Shaping a nanobody against a Paenibacillus immunity 53 family protein

A tryptophan stands out on the strands of this immunity 53 family protein from Paenibacillus, with a tyrosine beside it and an acidic stretch nearby. Here a nanobody directed at that surface is altered step by step, each variant being compared with the best design so far, the current lead. All complexes are models, and all binding outcomes are predictions drawn from them, not measurements.

Target sequence: MLSLQNNVSKKEVDTLDTLKWLQTWYEQNCNGDWEHSNGVKIETVDNPGWYVEINLVETKLEYKCFDLKEIEKDEQNWYYCKVEDGVFHGAGGAGNLEEILICFKQWATEE

Starting nanobody: QVQLQESGGGLVQPGGSLRLSCAASGTTYGLDRAGWYRQAPGKERELVASIFLDLMTDYAESVEGRFTISRDNVKNTLYLQMNSLKPEDTAMYYCRDRRSFSWGQGTQVTVSS

In silico complex, binder last:
């Protein structure tokens, strides 16, 4: 489908694309077994902010190198992403869930 | 206004240990998003260890397995336990509150035989 709106910002398109991409990524890893012990966890934390865990064990990403990403714009606008022991970890300010998920997608899809 | 006071630096032999402390005042959140940085002569300041609540810690590759960051929310204090110290760990060590971007004054660590 052509763009739904000619004036839709790149950020708005990237956000929609990221959520659909994450759903597809999860679905592609579901095989009748993996999803019983693995998955995506997104929760709010008392900072305030967001915390994200995505299990990578037995996925194509399990051993993929991740360079620690730390963005600190101000007290409200920050996020951190890392991979450790087969888990992607993301943390961010209350308005930064989107950046965490984009970070995961970008890493997961780059060569 | 957040104020940070480091202590615990000093002169130590290779293989030795030190524990750095950073006491915070002017905050109610207790250094819940904070880190330790270091700067050796002629080098840029670098992140050594960071902590976010009880959820994430991270370490520079050069110190992983030797240093441990922790916090005591009751005492409003951030710690860096440094074990198996090497001459290349010689630097001024700074505490940083990553919420307010405040820095401490630094404490010198010197590892020399």
């Amino acid at each position: 489908m052509l763009s739904l709106q000619n004036n839709v910002s790149k950020k708005e398109v990237d956000t929609l694309d990221t959520l659909k991409w994450l759903q597809t990524w999860y679905e592609q890893n579901c095989n009748g077994d993996w999803e019983h012990s693995n998955g995506v966890k997104i929760e709010t934390v008392d900072n305030p902010g967001w915390y994200v865990e995505i299990n990578l064990v037995e996925t194509k990403l399990e051993y993929k190198c991740f360079d620690l990403k730390e963005i600190e714009k101000d007290e409200q606008n920050w996020y951190y992403c890392k991979v450790e022991d087969g888990v992607f970890h993301g943390a961010g300010g209350a308005g930064n869930l989107e950046e965490i998920l984009i970070c995961f997608k970008q890493w997961a899809t780059e060569e | 206004q957040v104020q940070l006071q480091e202590s615990g630096g000093g002169l130590v032999q290779p293989g030795g240990s030190l524990r750095l402390s950073c006491a915070a005042s002017g905050t109610t959140y207790g250094l819940d998003r904070a880190g330790w940085y270091r700067q050796a002569p002629g080098k840029e300041r670098e992140l050594v260890a960071s902590i976010f609540l009880d959820l994430m810690t991270d370490y520079a590759e050069s110190v992983e397995g030797r240093f441990t960051i922790s916090r005591d929310n009751v005492k409003n204090t951030l710690y860096l336990q440094m074990n198996s110290l090497k001459p290349e760990d010689t630097a001024m060590y700074y505490c940083r509150d990553r919420r307010s971007f405040s820095w401490g004054q630094g404490t010198q660590v010197t590892v020399s035989s």

Numbering runs sequentially along each chain and follows no antibody scheme. At the start, the binder's CDR1 loop meets that tryptophan and tyrosine, target Trp78 and Tyr80. CDR2 spreads over a largely nonpolar target patch that includes Val45, Tyr51 and Ala91, while CDR3 arginines pair with target Glu70, Glu72 and Glu75. Replacements always refer to the binder.

What does Leu55Ile + Phe101Gln do, when Leu55 in CDR2 rests on target Val45 and Tyr51, and Phe101 in CDR3 on target Glu72 and Asp74? Predicted affinity falls. Ile55 keeps the same partners, but Gln101 finds no lasting contact, and binder Phe52 shifts toward target Tyr80. Lost packing at 101 is a plausible cause, though the step does not isolate it.

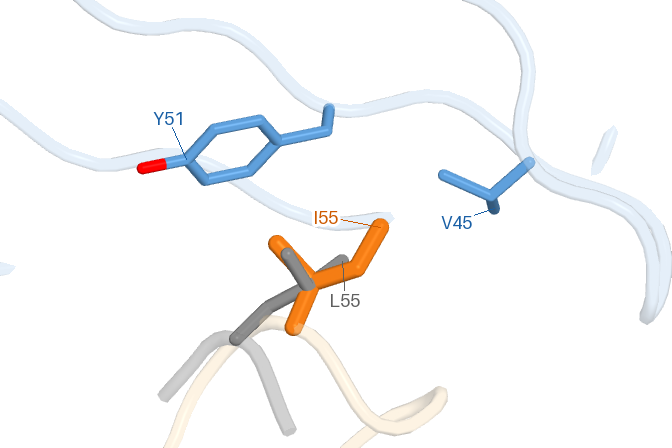
Leu55Ile beside target Val45 and Tyr51, with the old side chain gray, the new one orange and target residues blue. Throughout, dashed lines are the polar contacts of just the one model drawn; the text goes by what most predictions agree on, which may be fewer bonds.

How does Arg98Glu fare, given that Arg98 forms salt bridges with target Glu70 and Glu72 and leans on Tyr80? It comes out far behind in the prediction, with no reliable placement on the target. A carboxylate here is probably repelled by the glutamates that attract arginine.

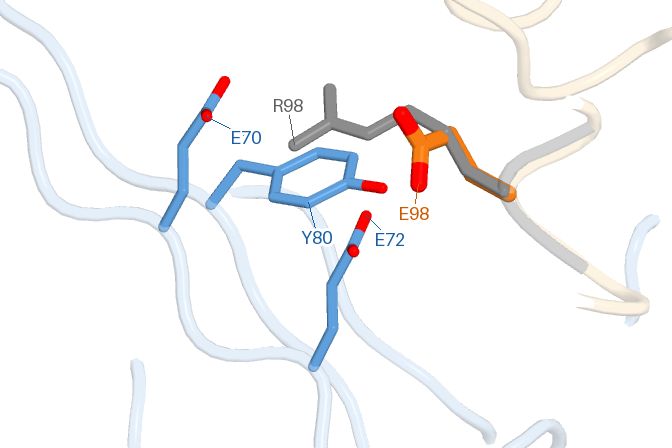
Arg98Glu, laid onto the earlier design's pose, with target Glu70, Glu72 and Tyr80.

What about Phe101Tyr, which adds a hydroxyl to the ring lying against target Glu72 and Asp74? The predicted effect is negative. The modeled binding position is uncertain, so contacts cannot explain the cost of this small addition.

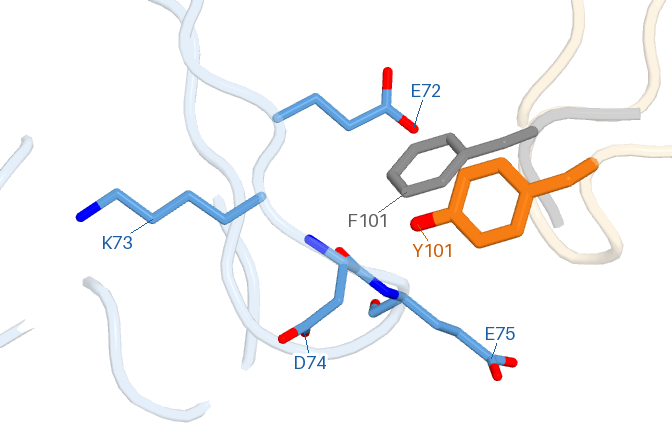
Phe101Tyr beside target Glu72, Lys73, Asp74 and Glu75.

What happens with Phe52Ile, which removes a CDR2 ring touching target Val45, Asn47, Trp78 and Ala91? Predicted affinity is about the same, and the starting design remains the current lead. Ile52 settles against target Trp78 and Tyr80, while binder Leu53 reaches target Asn47, perhaps compensating for the missing ring.

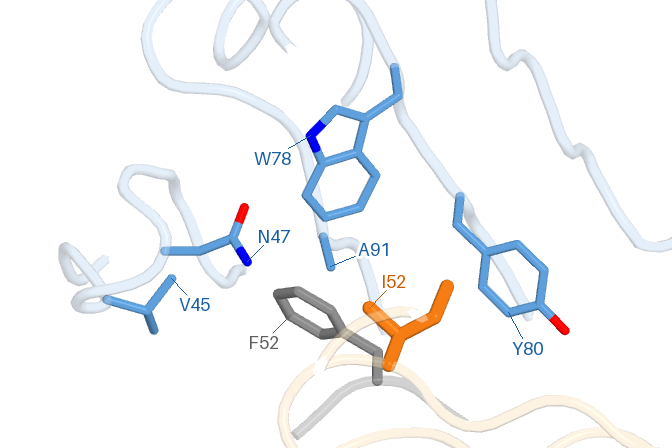
Phe52Ile among target Val45, Asn47, Trp78, Tyr80 and Ala91.

And if Phe52Leu puts leucine into that same niche by target Trp78? The variant is inferior by the score, and its placement is unreliable. Leucine and isoleucine are equal in size, so their different branching may matter here.

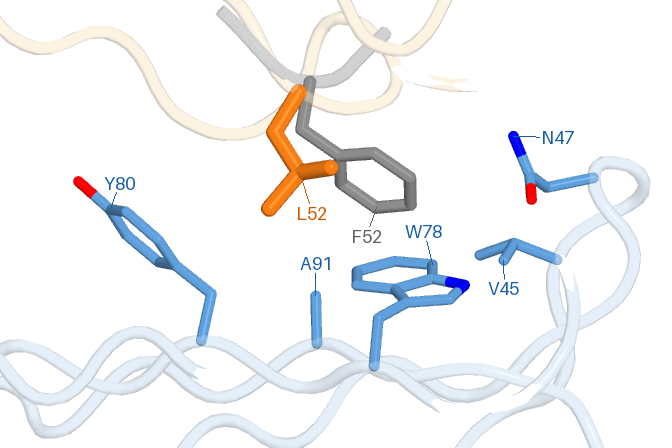
Phe52Leu among target Val45, Asn47, Trp78, Tyr80 and Ala91.

What follows from Phe52Asp + Leu53Ile, changing both that ring and its neighbor, which touches target Val45? Predicted affinity falls sharply, and no dependable complex emerges. Burying a charge against target Trp78 and Ala91 is likely costly, although Ile53 may contribute.

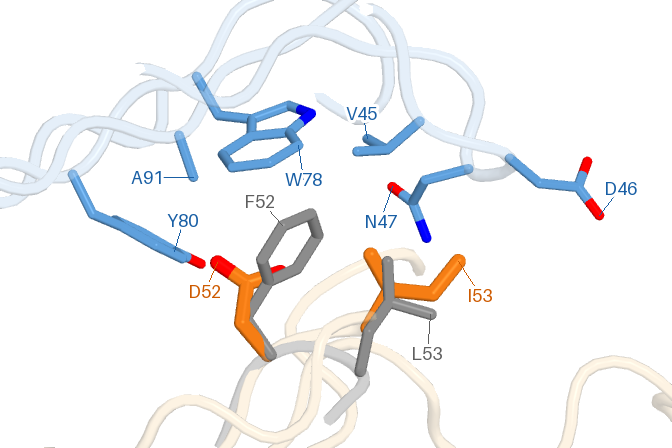
Phe52Asp + Leu53Ile, laid onto the earlier design's pose, near target Val45, Asn47, Trp78 and Ala91.

Where does Ser50Arg + Arg98Ile + Phe101Tyr lead, when Ser50 only grazes target Glu70, Arg98 pairs with target Glu70 and Glu72, and Phe101 covers target Glu72 and Asp74? The predicted effect is strongly negative, and the model offers no trustworthy contacts. Tyr101 is already unfavorable alone; crowding at 50 and the loss of a polar group at 98 may add to that.

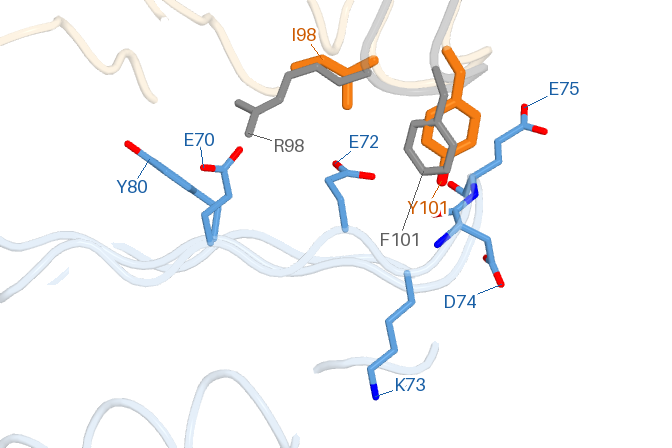
Arg98Ile and Phe101Tyr near target Glu70, Glu72, Asp74 and Tyr80.

What does Asp58Leu bring, where the CDR2 aspartate touches target Leu68 and lies near the similarly charged Glu70? Predicted affinity rises, and this becomes the current lead. Leu58 fits against target Leu68, Glu70, Tyr80 and Lys82, and binder Leu55 gains a backbone hydrogen bond to target Tyr51. The replacement probably relieves repulsion while adding nonpolar packing, for which even charged side chains offer their carbon stems.

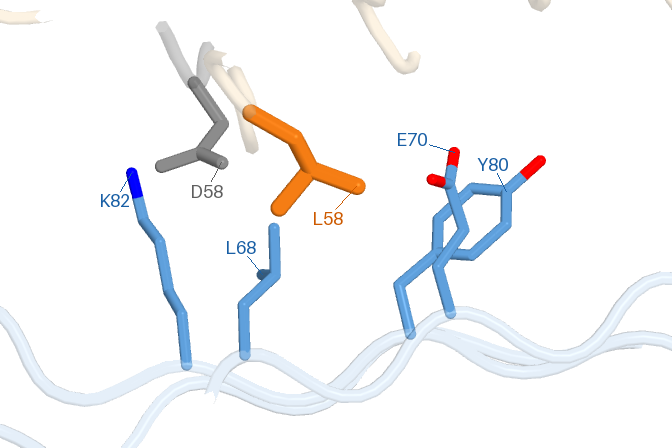
Asp58Leu among target Leu68, Glu70, Tyr80 and Lys82.

With Leu58 in place, how does Phe52Ile fare, again removing the ring from target Val45, Asn47, Trp78 and Ala91? This time it comes out behind in the prediction. Ile52 again meets target Trp78 and Tyr80, but binder Leu55 loses its new hydrogen bond and Leu58 leaves target Glu70. A replacement tolerated earlier apparently disturbs the improved CDR2 fit.

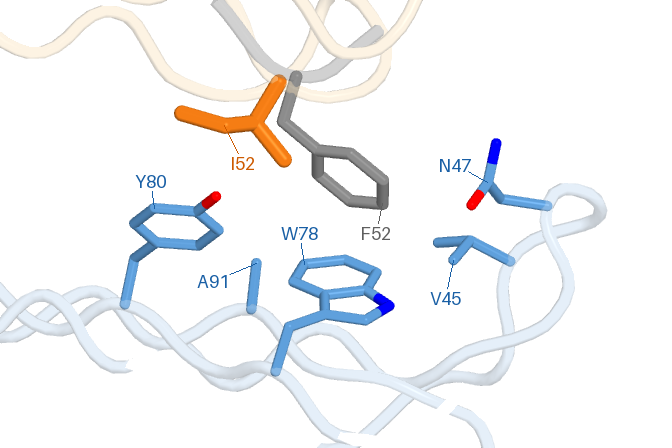
Phe52Ile near target Val45, Asn47, Trp78, Tyr80 and Ala91.

What of Phe52Tyr + Leu55Ile, altering the ring on target Trp78 and the leucine on target Val45 and Tyr51? The score is essentially level, so the current lead stays. Tyr52 keeps target Trp78 and Ala91 and hydrogen-bonds to Asn47, while Ile55 packs as leucine does, without the backbone bond. Both seem conservative enough to preserve the fit.

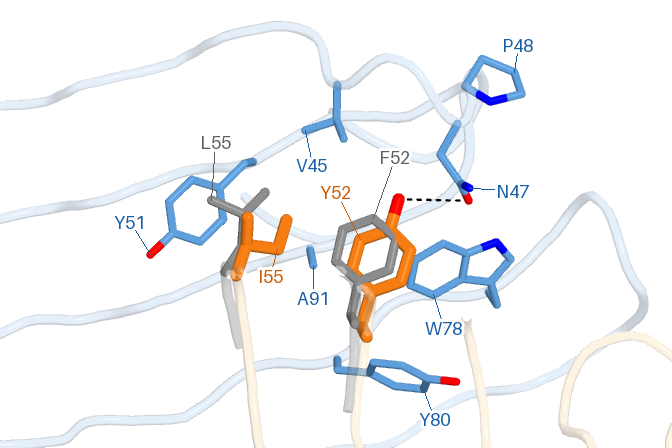
Phe52Tyr + Leu55Ile near target Val45, Asn47, Tyr51 and Trp78.

How does the design respond to Leu55Pro + Met56Phe + Leu58Gly? Leu55 lies on target Val45 and Tyr51, Met56 on target Tyr80, Cys81, Lys82 and His89, and Leu58 on the patch around target Leu68. The variant is far inferior by the score and cannot be placed with confidence. Proline restricts the backbone, phenylalanine adds rigid bulk and glycine removes a side chain, any of which could unsettle CDR2.

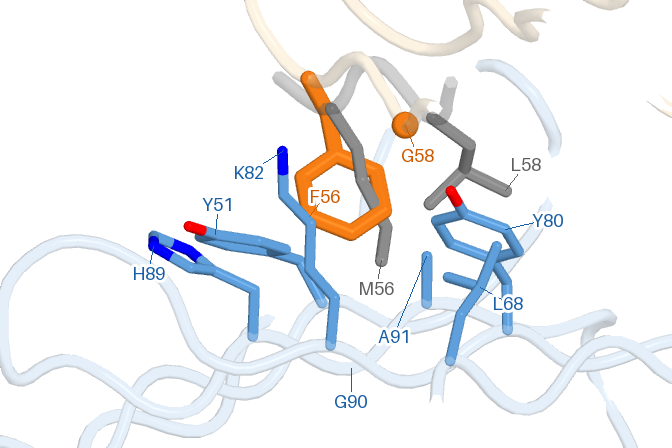
Met56Phe and Leu58Gly near target Leu68, Tyr80, Lys82 and His89.

What results from Phe52Val + Thr57Glu, with Phe52 on target Trp78 and its neighbors, and Thr57 bonded through its backbone to target Lys82? Predicted affinity falls. Glu57 keeps that bond, but Val52 touches only target Trp78 and Tyr80, and binder Leu55 loses its backbone bond. The resemblance to Ile52 suggests that the missing ring is responsible, without proving it.

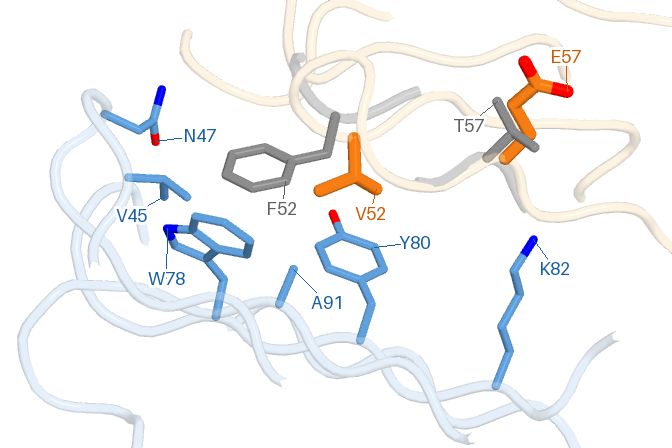
Phe52Val + Thr57Glu near target Asn47, Trp78, Tyr80 and Lys82.

What does Phe52Tyr + Arg98Asn do, changing the ring on target Trp78 and the arginine paired with target Glu70 and Glu72? It comes out ahead in the prediction, and both replacements join Leu58 in the current lead. Tyr52 contacts target Asn47, Trp78, Tyr80 and Ala91, and Asn98 hydrogen-bonds to target Glu72. The binder's framework residues Tyr37 and Leu47 now reach target Glu70, Tyr37 with a hydrogen bond. The shorter side chain at 98 may make room for them, though neither replacement is tested alone.

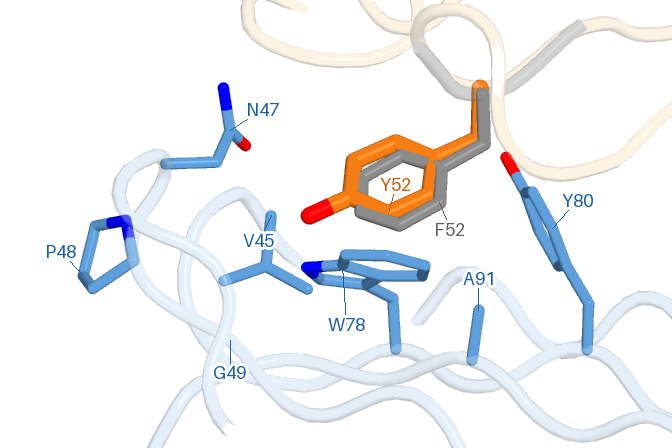
Phe52Tyr near target Asn47, Trp78, Tyr80 and Ala91.

What is the effect of Asp32Gln + Met56Trp + Tyr59Lys? Asp32 in CDR1 hydrogen-bonds to target Asn47, Met56 nestles among target Tyr80, Cys81, Lys82, His89 and Gly90, and Tyr59 just brushes target Leu68. Predicted affinity falls steeply. Gln32 and Trp56 keep the old partners and Lys59 has no stable one, but the framework loses its hold on target Glu70. The bulky tryptophan may tilt the binder, although the cause is unresolved.

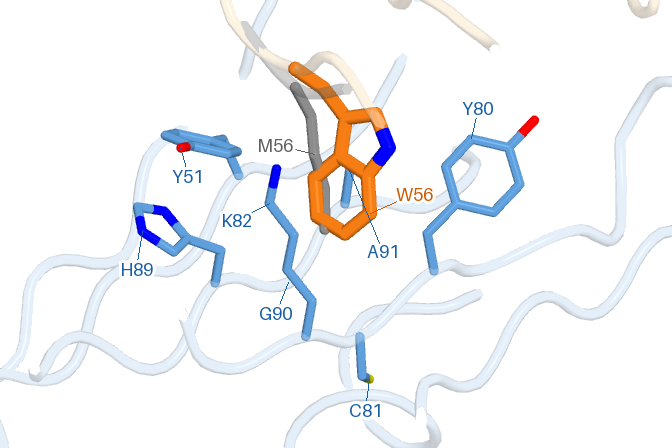
Met56Trp among target Tyr80, Cys81, Lys82, His89 and Gly90.

How does Ser50Gly + Asn98Tyr + Arg99Ile compare, when Ser50 skims target Glu70 and Tyr80, Asn98 bonds to target Glu72, and Arg99 lightly touches target Asn47 and Glu75? It lands far behind in the prediction, with no convincing bound arrangement. A large ring at 98 and a lost positive charge at 99 may both suit this acidic stretch poorly.

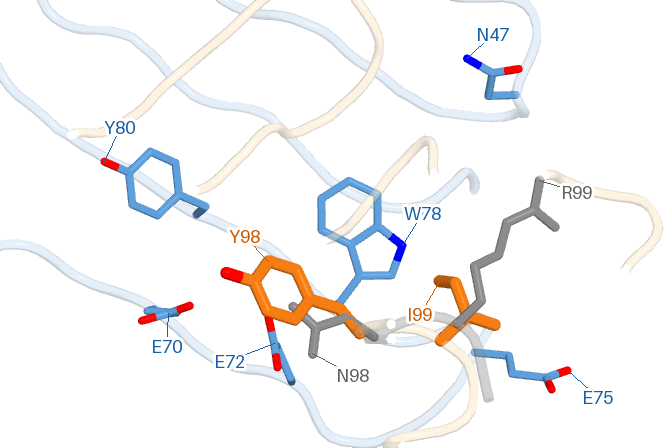
Asn98Tyr and Arg99Ile near target Glu70, Glu72, Glu75 and Tyr80.

What comes of Ser50Ala + Leu55Ile + Phe101Met? Ser50 scarcely meets the target, Leu55 rests on target Val45 and Tyr51, and Phe101 lies along target Glu72, Lys73 and Asp74. The variant is superior by the score, and all three replacements enter the current lead. Ala50 sits against target Tyr80, Ile55 keeps its partners, and Met101 follows target Lys73 and Asp74. Binder Asn98 adds a hydrogen bond to target Tyr80, and Arg99 closes on target Glu75. A snugger fit around Tyr80 may explain the gain, which belongs to the combination.

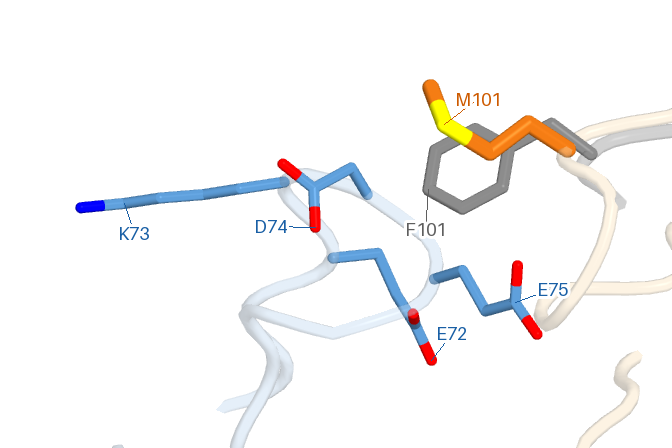
Phe101Met beside target Glu72, Lys73, Asp74 and Glu75.

What about Thr28Asp + Tyr29Ser, at CDR1 positions with no persistent target contact? Predicted affinity holds about steady, and the pair is not kept. The new residues also stay clear of the target, which probably explains the result.

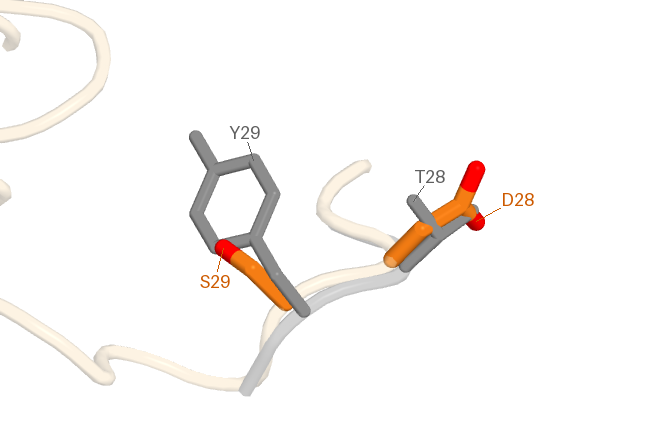
Thr28Asp + Tyr29Ser, with no target residue near enough to draw.

How does Asn98Arg + Arg99Ser turn out, when Asn98 bonds to target Glu72 and Tyr80, and Arg99 forms a salt bridge with target Glu75? The predicted effect is strongly negative. Arg98 regains its salt bridges to target Glu70 and Glu72, but Ser99 hardly reaches target Glu75, binder Tyr37 leaves target Glu70, and Ala50 leaves target Tyr80. These losses seem to outweigh the restored charge pairs.

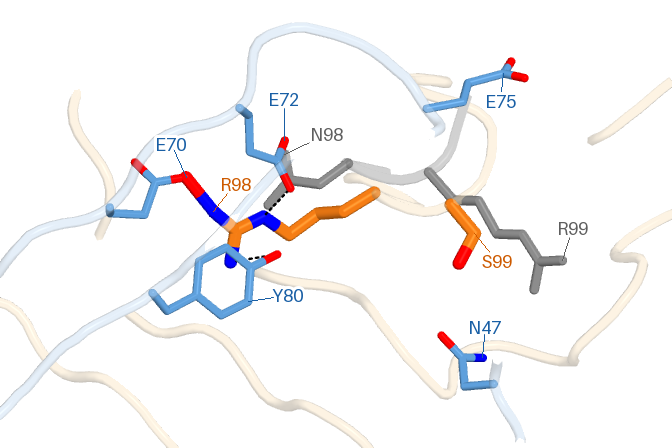
Asn98Arg + Arg99Ser near target Glu70, Glu72, Glu75 and Tyr80.

What happens with Arg33Pro + Tyr52Arg + Leu58Phe? Arg33 in CDR1 pairs with target Glu72, bonds to the Glu75 backbone and lies on Trp78 and Tyr80. Tyr52 covers target Asn47, Trp78 and Ala91, and Leu58 meets target Glu70, Tyr80 and Lys82. Predicted affinity falls a long way, leaving no credible pose. Several central contacts are altered together, so no single replacement can be blamed.

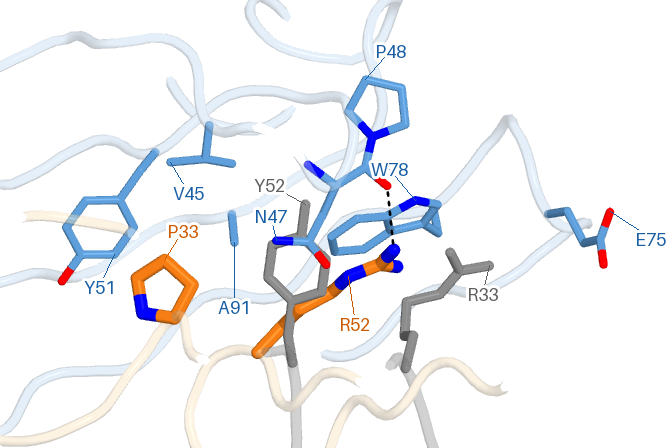
Arg33Pro and Tyr52Arg near target Asn47, Glu75, Trp78 and Ala91.

Which design is best overall? It carries Ser50Ala + Phe52Tyr + Leu55Ile + Asp58Leu + Arg98Asn + Phe101Met, comes out far ahead of the start in the prediction, and has a confidently modeled interface.

Final nanobody: QVQLQESGGGLVQPGGSLRLSCAASGTTYGLDRAGWYRQAPGKERELVAAIYLDIMTLYAESVEGRFTISRDNVKNTLYLQMNSLKPEDTAMYYCRDNRSMSWGQGTQVTVSS

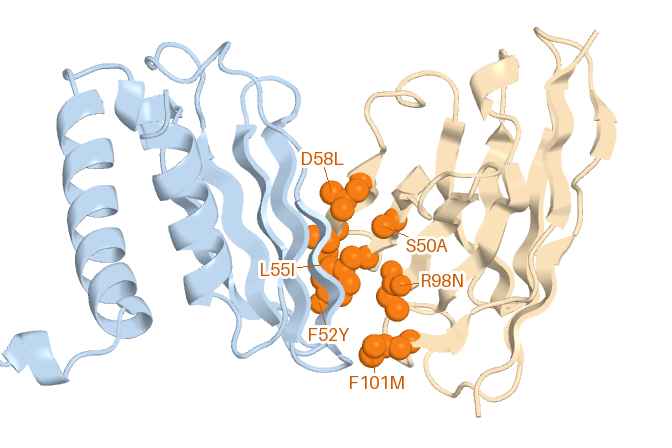
The final complex, with the target pale blue, the binder pale orange and side chains that differ from the start as orange spheres.

What, then, does this target want from a binder? The predictions favor nonpolar cover around target Trp78 and Tyr80. In the binder that means an aromatic ring at 52, leucine or isoleucine at 55, methionine retained at 56 and leucine at 58, the only gain traced to a single replacement. Small alanine at 50 and flexible methionine at 101 are favored as part of a combination.

Along the target's acidic stretch, the predictions favor well-placed polar groups over simply adding salt bridges: binder Arg33 and Arg99 for charge, a compact Asn98 for hydrogen bonds, and framework Tyr37 reaching target Glu70. They disfavor acidic side chains at binder positions 58 and 98, tyrosine at 101 and, in most settings, loss of the ring at 52. Charge at 52, bulky rings at 56 and removal of Arg33 or Arg99 also look best avoided, though that evidence comes only from combined replacements.